# Fitting an antibody to the helix and loop of a repressor domain

This site asks a binder to handle mixed chemistry. Its helices carry charged side chains, which are costly to strip of water, while a neighbouring loop presents both nonpolar groups and polar backbone. The target is an iron dependent repressor metal binding and dimerisation domain-containing protein from Candidatus Marsarchaeota, and the binder is an antibody Fv.

Target sequence, possibly a single domain of the protein: MFGLSDKEARYIKTIEKLGGSNVRLRDLAKEMGVSTPSALEEVRHLMAKGLVFNNHGQIELTSKGKNALETLRRAHIALETIFAKQGLTGEEACGEIHTFDYAVPEHLVQKLYEAAGRPMLCPKGKAEC

Starting design: VH: QVQLQESGPGLVKPSETLSLTCTVSGFSISKASWHWVRQAPGKGLEWLGVIYSYGRTDYNTPFTSRLTISVDTSKNQFSLKLSSVTAADTAVYYCARILDYESIHWGQGTLVTVSS VL: EIVLTQSPDFQSVTPKEKVTITCRASQSVRSYLHWYQQKPDQSPKLLIKHATTLQSGIPSRFSGSGSGTDFTLTINSLEAEDAATYYCQQLLYLPLTFGQGTKLEIK

Folding the sequences together gives this model.
């Protein structure tokens, strides 16, 4: 979706975790476990895709970035729900689905969500897995 | 301590738009999902819809063409607009936080009467 | 849509007796079911979350059991203040749905 790489998806999730606006580049780098120059390179990729703004090291999700996060959440919960119905449960299900949920095309996410029964919670009873 | 309070007109004319606001205190509205539920007099509870922390909405099927839920983060409020109302829309309207199973909160409810 | 059917619709009960209310879901909701108490002119009050977990501040005479499609709310020794309408609610699938309610009265 949105042509995201695994790393880019992790970055926008982390930016939201840190508040979604006024996120300092240093704090993002620390949370990602990388150097500040490495974090800046990924932030530039996200900026090129219109997913974030960077104002002098103050990082903010755009409306498109927030939409991408919602689509990622739906993809993950839908997939985890479908596989849980087939007996794949627990931390292993969450971890396995995390490796590819970012790659689901956006228009397929909506179909998956409906097929999963429009689940509100992941199988573990949390809003995020 | 999280508190939710509904506000808005208690009387709405048929065919007009019902508009309500829920004011949230003690919690940042951008950190949770927020719901509207209603209860017609003497009847059970009916879920209307949700607005998620990322700004998307899901509505109960009968309301998809008439219902809009929105958020104003600067006022820490979310709102409901229900267009083209009839007498069947007369109910007590509740705002609620009900998906976050560790912290469930309901507003006090506000009666909205649809009458000429 | 998941339909929740409660039984009974109405019950008149003597104080100190045990009361059992059931909720049956048309599909499995696993453990994602809440129980609420509602008194006249009040908002719903959470009693039990996730089928079995007693909410903080709720008397221990209330308990919940069940999973999947069949759920039970139990009041072990009914008090006069327990006269109310009780609702189950599932929160696993959209639309979120409630049972039709069970009204308890005191004899």
């Amino acid at each position: 979706m949105f042509g995201l790489s695994d790393k880019e998806a992790r970055y926008i999730k982390t930016i939201e975790k840190l508040g979604g606006s006024n996120v300092r580049l240093r704090d993002l780098a620390k949370e990602m476990g990388v150097s500040t120059p490495s974090a800046l390179e990924e932030v530039r990729h996200l900026m090129a895709k219109g997913l974030v703004f960077n104002n002098h090291g103050q990082i903010e999700l755009t409306s498109k970035g927030k939409n991408a996060l919602e689509t990622l959440r739906r993809a993950h919960i839908a997939l985890e729900t479908i596989f849980a119905k087939q007996g794949l449960t627990g931390e292993e299900a969450c971890g396995e689905i995390h490796t590819f949920d970012y790659a689901v095309p956006e228009h397929l996410v909506q179909k998956l969500y409906e097929a999963a029964g429009r689940p509100m919670l992941c199988p573990k009873g949390k809003a995020e897995c | 301590q999280v508190q939710l309070q509904e506000s808005g007109p208690g009387l709405v004319k048929p065919s007009e738009t019902l508009s309500l606001t829920c004011t949230v205190s003690g919690f940042s509205i951008s950190k949770a999902s927020w719901h509207w539920v209603r209860q017609a007099p003497g009847k059970g509870l009916e879920w209307l819809g949700v607005i998620y922390s990322y700004g998307r909405t899901d509505y109960n099927t009968p309301f998809t063409s008439r219902l809009t839920i929105s958020v104003d983060t600067s006022k820490n409020q979310f709102s409901l607009k229900l267009s083209s109302v009839t007498a069947a829309d007369t109910a007590v309207y509740y705002c609620a936080r009900i998906l976050d199973y560790e912290s469930i909160h309901w507003g006090q409810g506000t009666l909205v009467t649809v009458s000429s | 849509e998941i339909v929740l059917t409660q039984s009974p619709d109405f019950q008149s009960v003597t104080p100190k007796e045990k009361v059992t209310i059931t909720c049956r879901a048309s599909q499995s909701v696993r453990s994602y079911l809440h129980w609420y108490q509602q008194k006249p002119d009040q908002s719903p009050k959470l009693l039990i979350k996730h089928a079995t977990t007693l909410q903080s501040g709720i008397p221990s005479r209330f308990s919940g059991s069940g999973s999947g499609t069949d759920f039970t709310l139990t009041i072990n020794s009914l008090e006069a203040e327990d006269a109310a309408t009780y609702y189950c609610q599932q929160l696993l699938y959209l639309p979120l749905t409630f049972g039709q309610g069970t009204k308890l009265e005191i004899k």

Every structure and binding effect described here is a computed prediction, not a measurement. Numbering runs sequentially along each chain.

## The helix-facing loop and the light-chain rim

The first mutant combines heavy-chain p.Tyr54Phe with light-chain p.Tyr32Trp and performs about like the start in silico. Heavy-chain Phe54 keeps tyrosine's contact with target Glu70 and adds Lys66. Light-chain Trp32 still lies against target Leu121 and Gly125 and reaches Lys124, but gives up hydrogen bonds to the backbone of Pro123 and Gly125. Extra packing may offset the lost bonds. The start remains the working design.

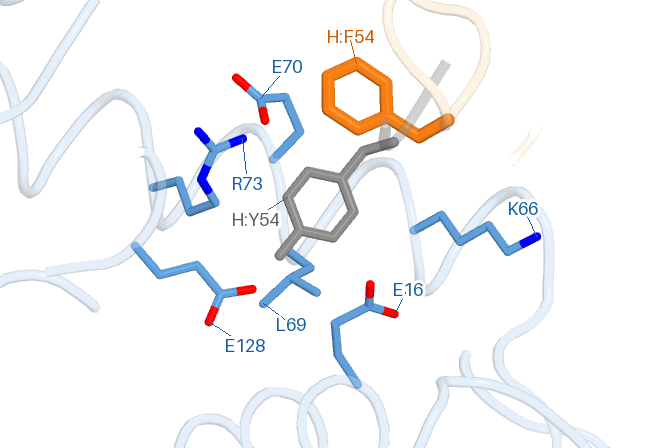
Heavy-chain p.Tyr54Phe near target Lys66 and Glu70, with the old side chain gray, the new one orange and target residues blue. Here and below, any dashes link polar atoms that lie close in one sampled model; the description keeps to bonds found in a majority of the models.

Heavy-chain p.Tyr54Ile with light-chain p.Leu94Phe is expected to make little difference. Isoleucine also touches target Lys66 and Glu70, so a ring seems dispensable there. Light-chain Phe94 reproduces leucine's packing against target Arg118 and Met120 and its backbone hydrogen bond with Arg118. Neither replacement is kept.

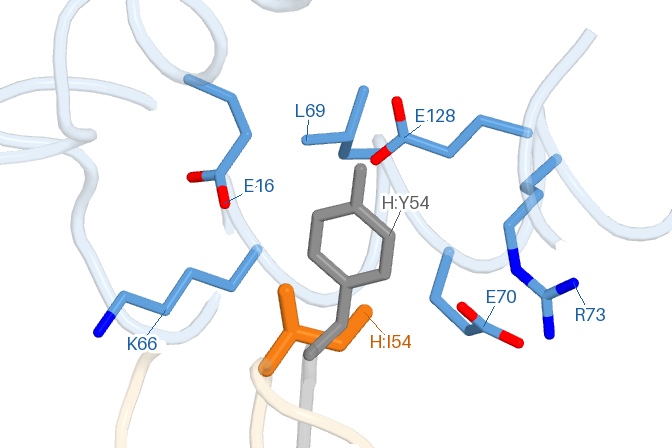
Heavy-chain p.Tyr54Ile beside target Lys66, Leu69 and Glu70.

Light-chain p.Arg30Trp comes out level with the working design in silico. Arginine's hydrogen bond to the target Pro123 backbone disappears, while the indole rests against Pro123 and Ala84. This apparently even trade is not carried forward.

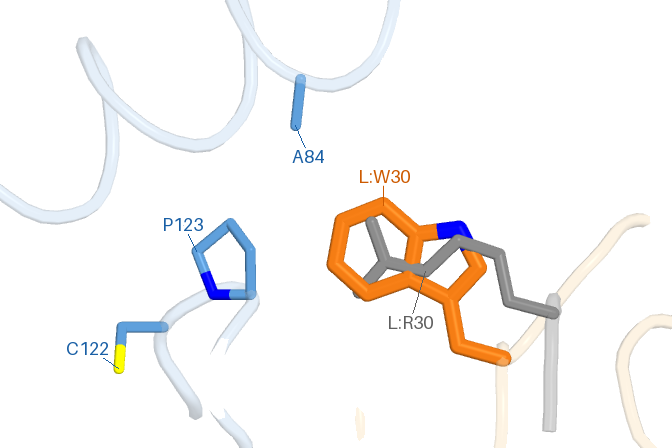
Light-chain p.Arg30Trp with target Ala84, Cys122 and Pro123.

Light-chain p.Arg30Val is expected neither to help nor to hurt, and is set aside. Valine loses the same hydrogen bond and only grazes target Pro123. With charged, bulky and small residues faring alike, this position probably contributes little.

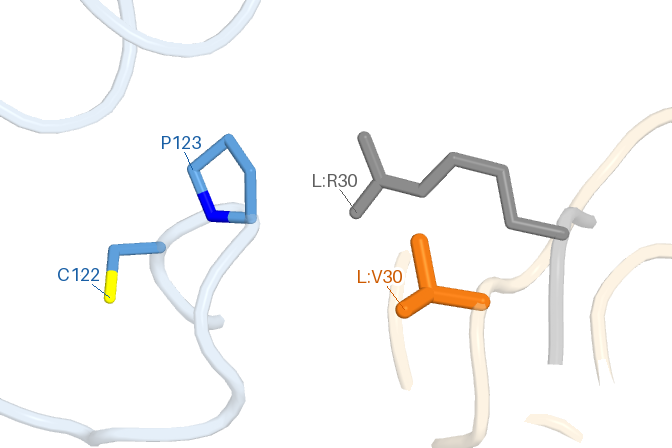
Light-chain p.Arg30Val near target Cys122 and Pro123.

Heavy-chain p.Tyr54Asn underperforms in silico and is dropped. Tyrosine lies against target Glu70, but the asparagine mutant cannot be placed reliably on the target, so contacts cannot explain the result.

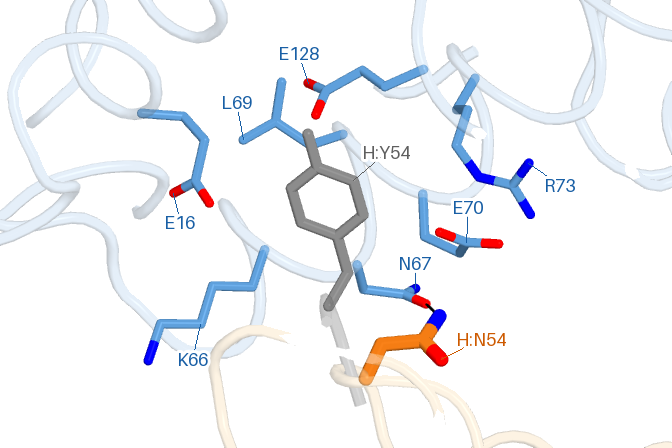
Heavy-chain p.Tyr54Asn with target Lys66, Glu70 and Arg73.

## Around target Met120 and Leu121

Together, heavy-chain p.His35Met and p.Tyr52Asn outperform the working design in silico, and both are kept. Heavy-chain residue 52 exchanges packing against target Met120 for a hydrogen bond to Glu70, while neither histidine nor methionine at 35 touches the target consistently. Elsewhere, heavy-chain Asp58 gains a salt bridge with target Arg118, and heavy-chain Tyr101 settles against target Met120 and Leu121. This mutant alone cannot tell us which replacement matters.

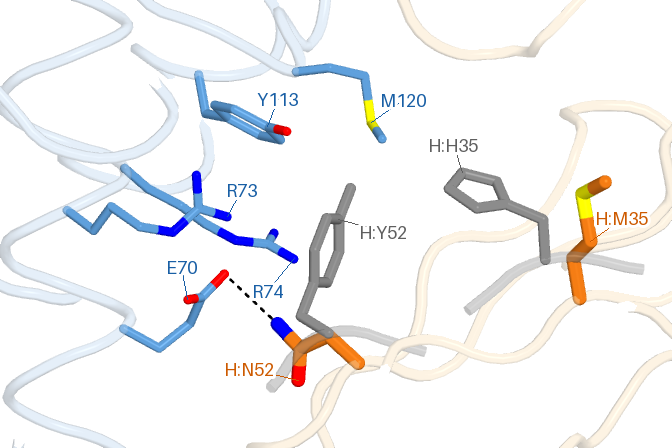
Heavy-chain p.Tyr52Asn and p.His35Met with target Glu70, Arg73 and Met120.

Heavy-chain p.Tyr101Ile with light-chain p.Tyr32Phe is expected to help, and the pair joins the working design. Heavy-chain Tyr101 touches target Met120, Leu121 and Ala127; isoleucine sits against Leu121 and Gly125 and makes a backbone-to-backbone hydrogen bond with the glycine. Light-chain residue 32, touching only target Leu121 beforehand, now also covers Pro123 and Gly125. The smaller, nonpolar pair may fit the loop more closely, though the credit cannot be divided.

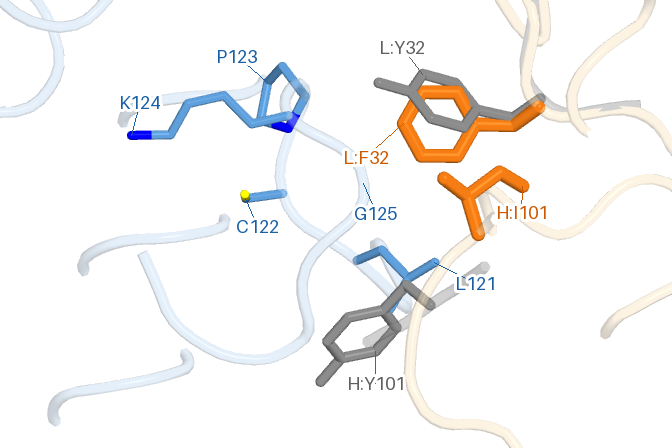
Heavy-chain p.Tyr101Ile and light-chain p.Tyr32Phe near target Leu121, Pro123 and Gly125, with the old binder laid onto the new pose.

Heavy-chain p.Asn52Phe outperforms in silico and is retained. The hydrogen bond to target Glu70 gives way to renewed ring contact with Met120, and heavy-chain Arg56 takes up target Glu70 in a salt bridge. Methionine's polarizable side chain pairs well with aromatic rings, which plausibly favors phenylalanine here.

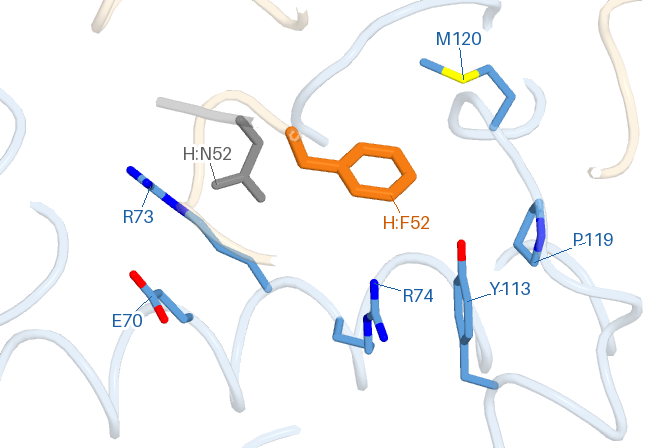
Heavy-chain p.Asn52Phe among target Glu70, Arg73 and Met120.

## Along the target loop's backbone

Light-chain p.Leu92Lys is expected to hurt badly and is rejected. Leucine's backbone hydrogen-bonds to that of target Met120. With lysine, the antibody adopts another pose, pairing with the backbone of target Ala127 and forming a salt bridge with Glu128. A new charge pair apparently cannot make up for losing the original alignment.

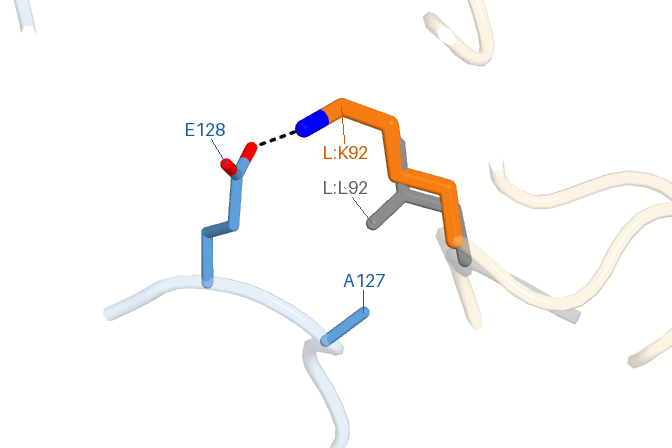
Light-chain p.Leu92Lys with target Ala127 and Glu128, the old binder superimposed on the new pose.

The mutant carrying heavy-chain p.Tyr59Gln and light-chain p.Tyr93Arg underperforms severely in silico. Heavy-chain residue 59 loses its backbone hydrogen bond to target Arg118. Light-chain residue 93 leaves target Lys85 and Gly117 for Lys126 as the antibody docks differently. Added positive charge may suit this lysine- and arginine-bearing surface poorly, but either replacement could be responsible, and neither is kept.

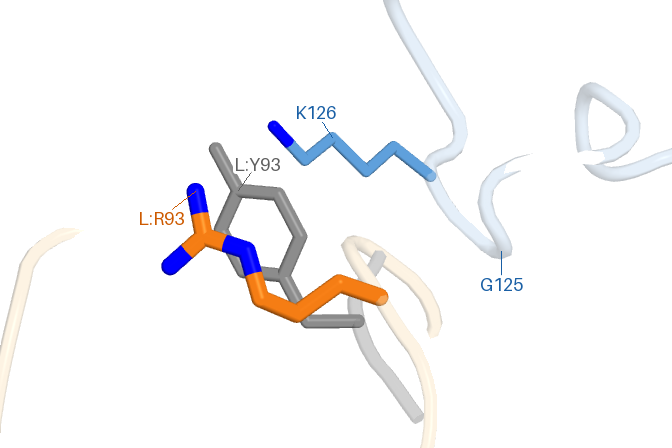
Light-chain p.Tyr93Arg near target Gly125 and Lys126, the old binder overlaid on the new pose.

Heavy-chain p.Ile101Leu plus light-chain p.Leu94Trp is expected to hurt greatly, so the working design stands. Heavy-chain Leu101 touches target Met120 and Leu121 but loses isoleucine's packing and backbone bond with Gly125. Light-chain Trp94 keeps its predecessor's contacts, yet heavy-chain Val50 and Phe52 come away from target Met120. Crowding by the indole, the lost backbone bond, or both could account for this.

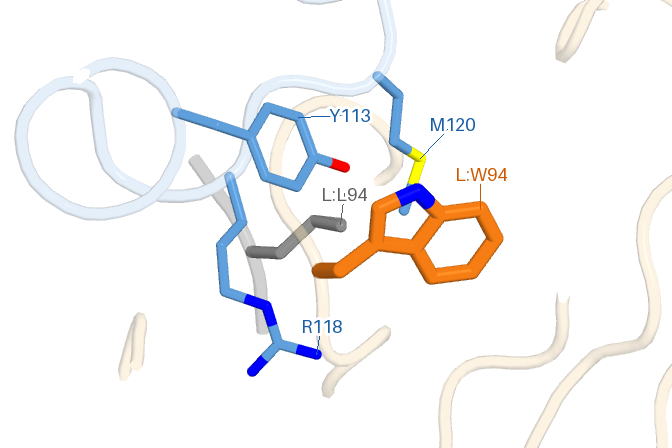
Light-chain p.Leu94Trp beside target Tyr113, Arg118 and Met120.

Heavy-chain p.Ile101Val with light-chain p.Leu92Val underperforms in silico and is discarded. The heavy-chain valine keeps the contacts with target Leu121 and Gly125, and the light-chain valine keeps the backbone bond with target Met120. Each side chain is one carbon smaller, but the unchanged contacts leave the decline unexplained.

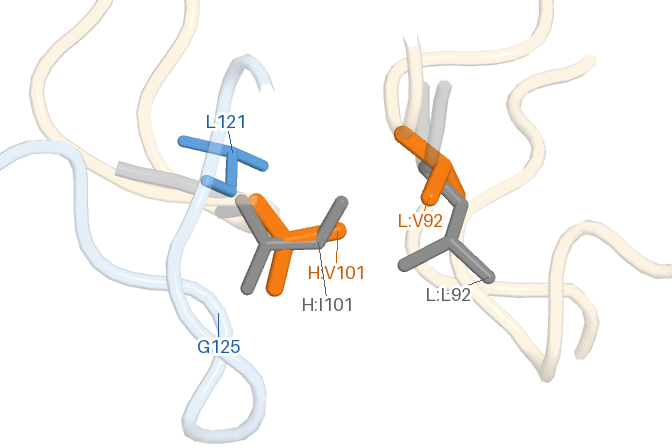
Heavy-chain p.Ile101Val and light-chain p.Leu92Val with target Leu121 and Gly125.

## The heavy-chain interior and the helix face

Heavy-chain p.Met35His, a reversion, underperforms by a wide margin in silico, so methionine stays. Neither residue makes a lasting target contact, but the surroundings shift: heavy-chain Val50 leaves target Met120 as heavy-chain Leu99 meets it, and heavy-chain Arg56 loses hydrogen bonds to target Asn67 and Thr71. This mutant isolates methionine's value in the working design, which may lie in supporting the binding loops from behind.

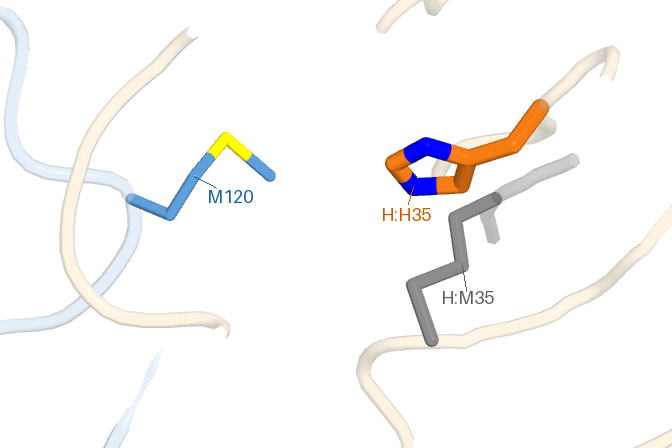
Heavy-chain p.Met35His with target Met120.

Heavy-chain p.Tyr54Thr and p.Arg56Ala are together expected to help, and both are adopted. Where tyrosine lies across target Glu70, Arg73 and Arg74, threonine touches Leu69 and Glu70 and hydrogen-bonds to the glutamate. Alanine still touches target Glu70. It gives up arginine's salt bridge there and its hydrogen bonds to Asn67 and Thr71, but also removes a positive charge close to target Arg74. Heavy-chain Phe52 now reaches target Arg73. Less repulsion and a closer fit may outweigh the lost bonds, though neither replacement is tested alone.

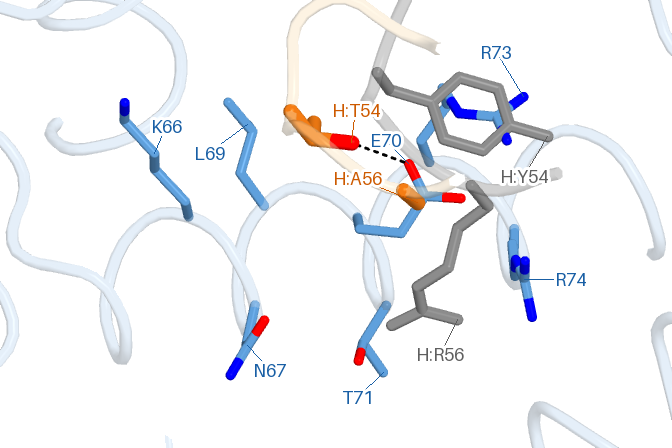
Heavy-chain p.Tyr54Thr and p.Arg56Ala facing target Leu69, Glu70 and Arg74.

## The interface as a whole

This last working design is the best overall and far outperforms the start in silico, with a confidently predicted interface. It carries heavy-chain p.His35Met, p.Tyr52Phe, p.Tyr54Thr, p.Arg56Ala and p.Tyr101Ile, plus light-chain p.Tyr32Phe.

Final design: VH: QVQLQESGPGLVKPSETLSLTCTVSGFSISKASWMWVRQAPGKGLEWLGVIFSTGATDYNTPFTSRLTISVDTSKNQFSLKLSSVTAADTAVYYCARILDIESIHWGQGTLVTVSS VL: EIVLTQSPDFQSVTPKEKVTITCRASQSVRSFLHWYQQKPDQSPKLLIKHATTLQSGIPSRFSGSGSGTDFTLTINSLEAEDAATYYCQQLLYLPLTFGQGTKLEIK

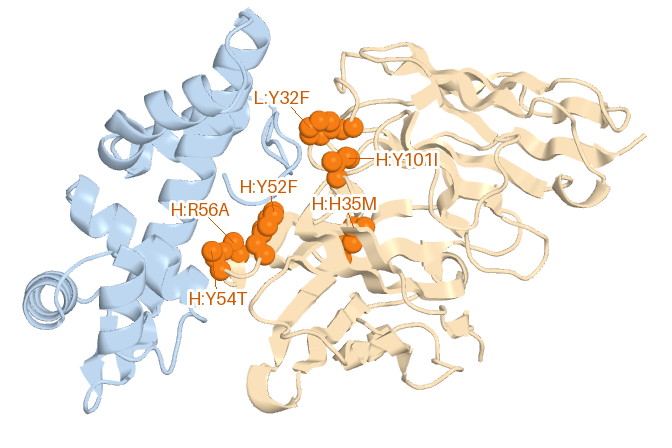
The final complex, with the target pale blue, the binder pale orange and side chains that differ from the start as orange spheres.

The predictions favor a nonpolar enclosure for target Met120 and Leu121. Heavy-chain Phe52 and Ile98 and light-chain Leu94 and Leu96 surround the methionine, while heavy-chain Ile101 and light-chain Phe32 cover the leucine. Methionine is strongly preferred to histidine at heavy-chain 35, despite making no steady contact.

Backbone hydrogen bonds appear to hold the loop in line: light-chain 92 and 94 pair with target Met120 and Arg118, and heavy-chain 99 and 101 with target Ala127 and Gly125. Heavy-chain Asp58 supplies a countercharge for target Arg118. Facing target Glu70, the favored combination is compact, with threonine at heavy-chain 54 and alanine at 56. Light-chain 30 tolerates varied side chains.

The predictions disfavor lysine at light-chain 92 and, with no reliable structure to say why, asparagine at heavy-chain 54. From paired replacements only, they also counsel caution with leucine or valine at heavy-chain 101, glutamine at heavy-chain 59, and light-chain valine at 92, arginine at 93 or tryptophan at 94.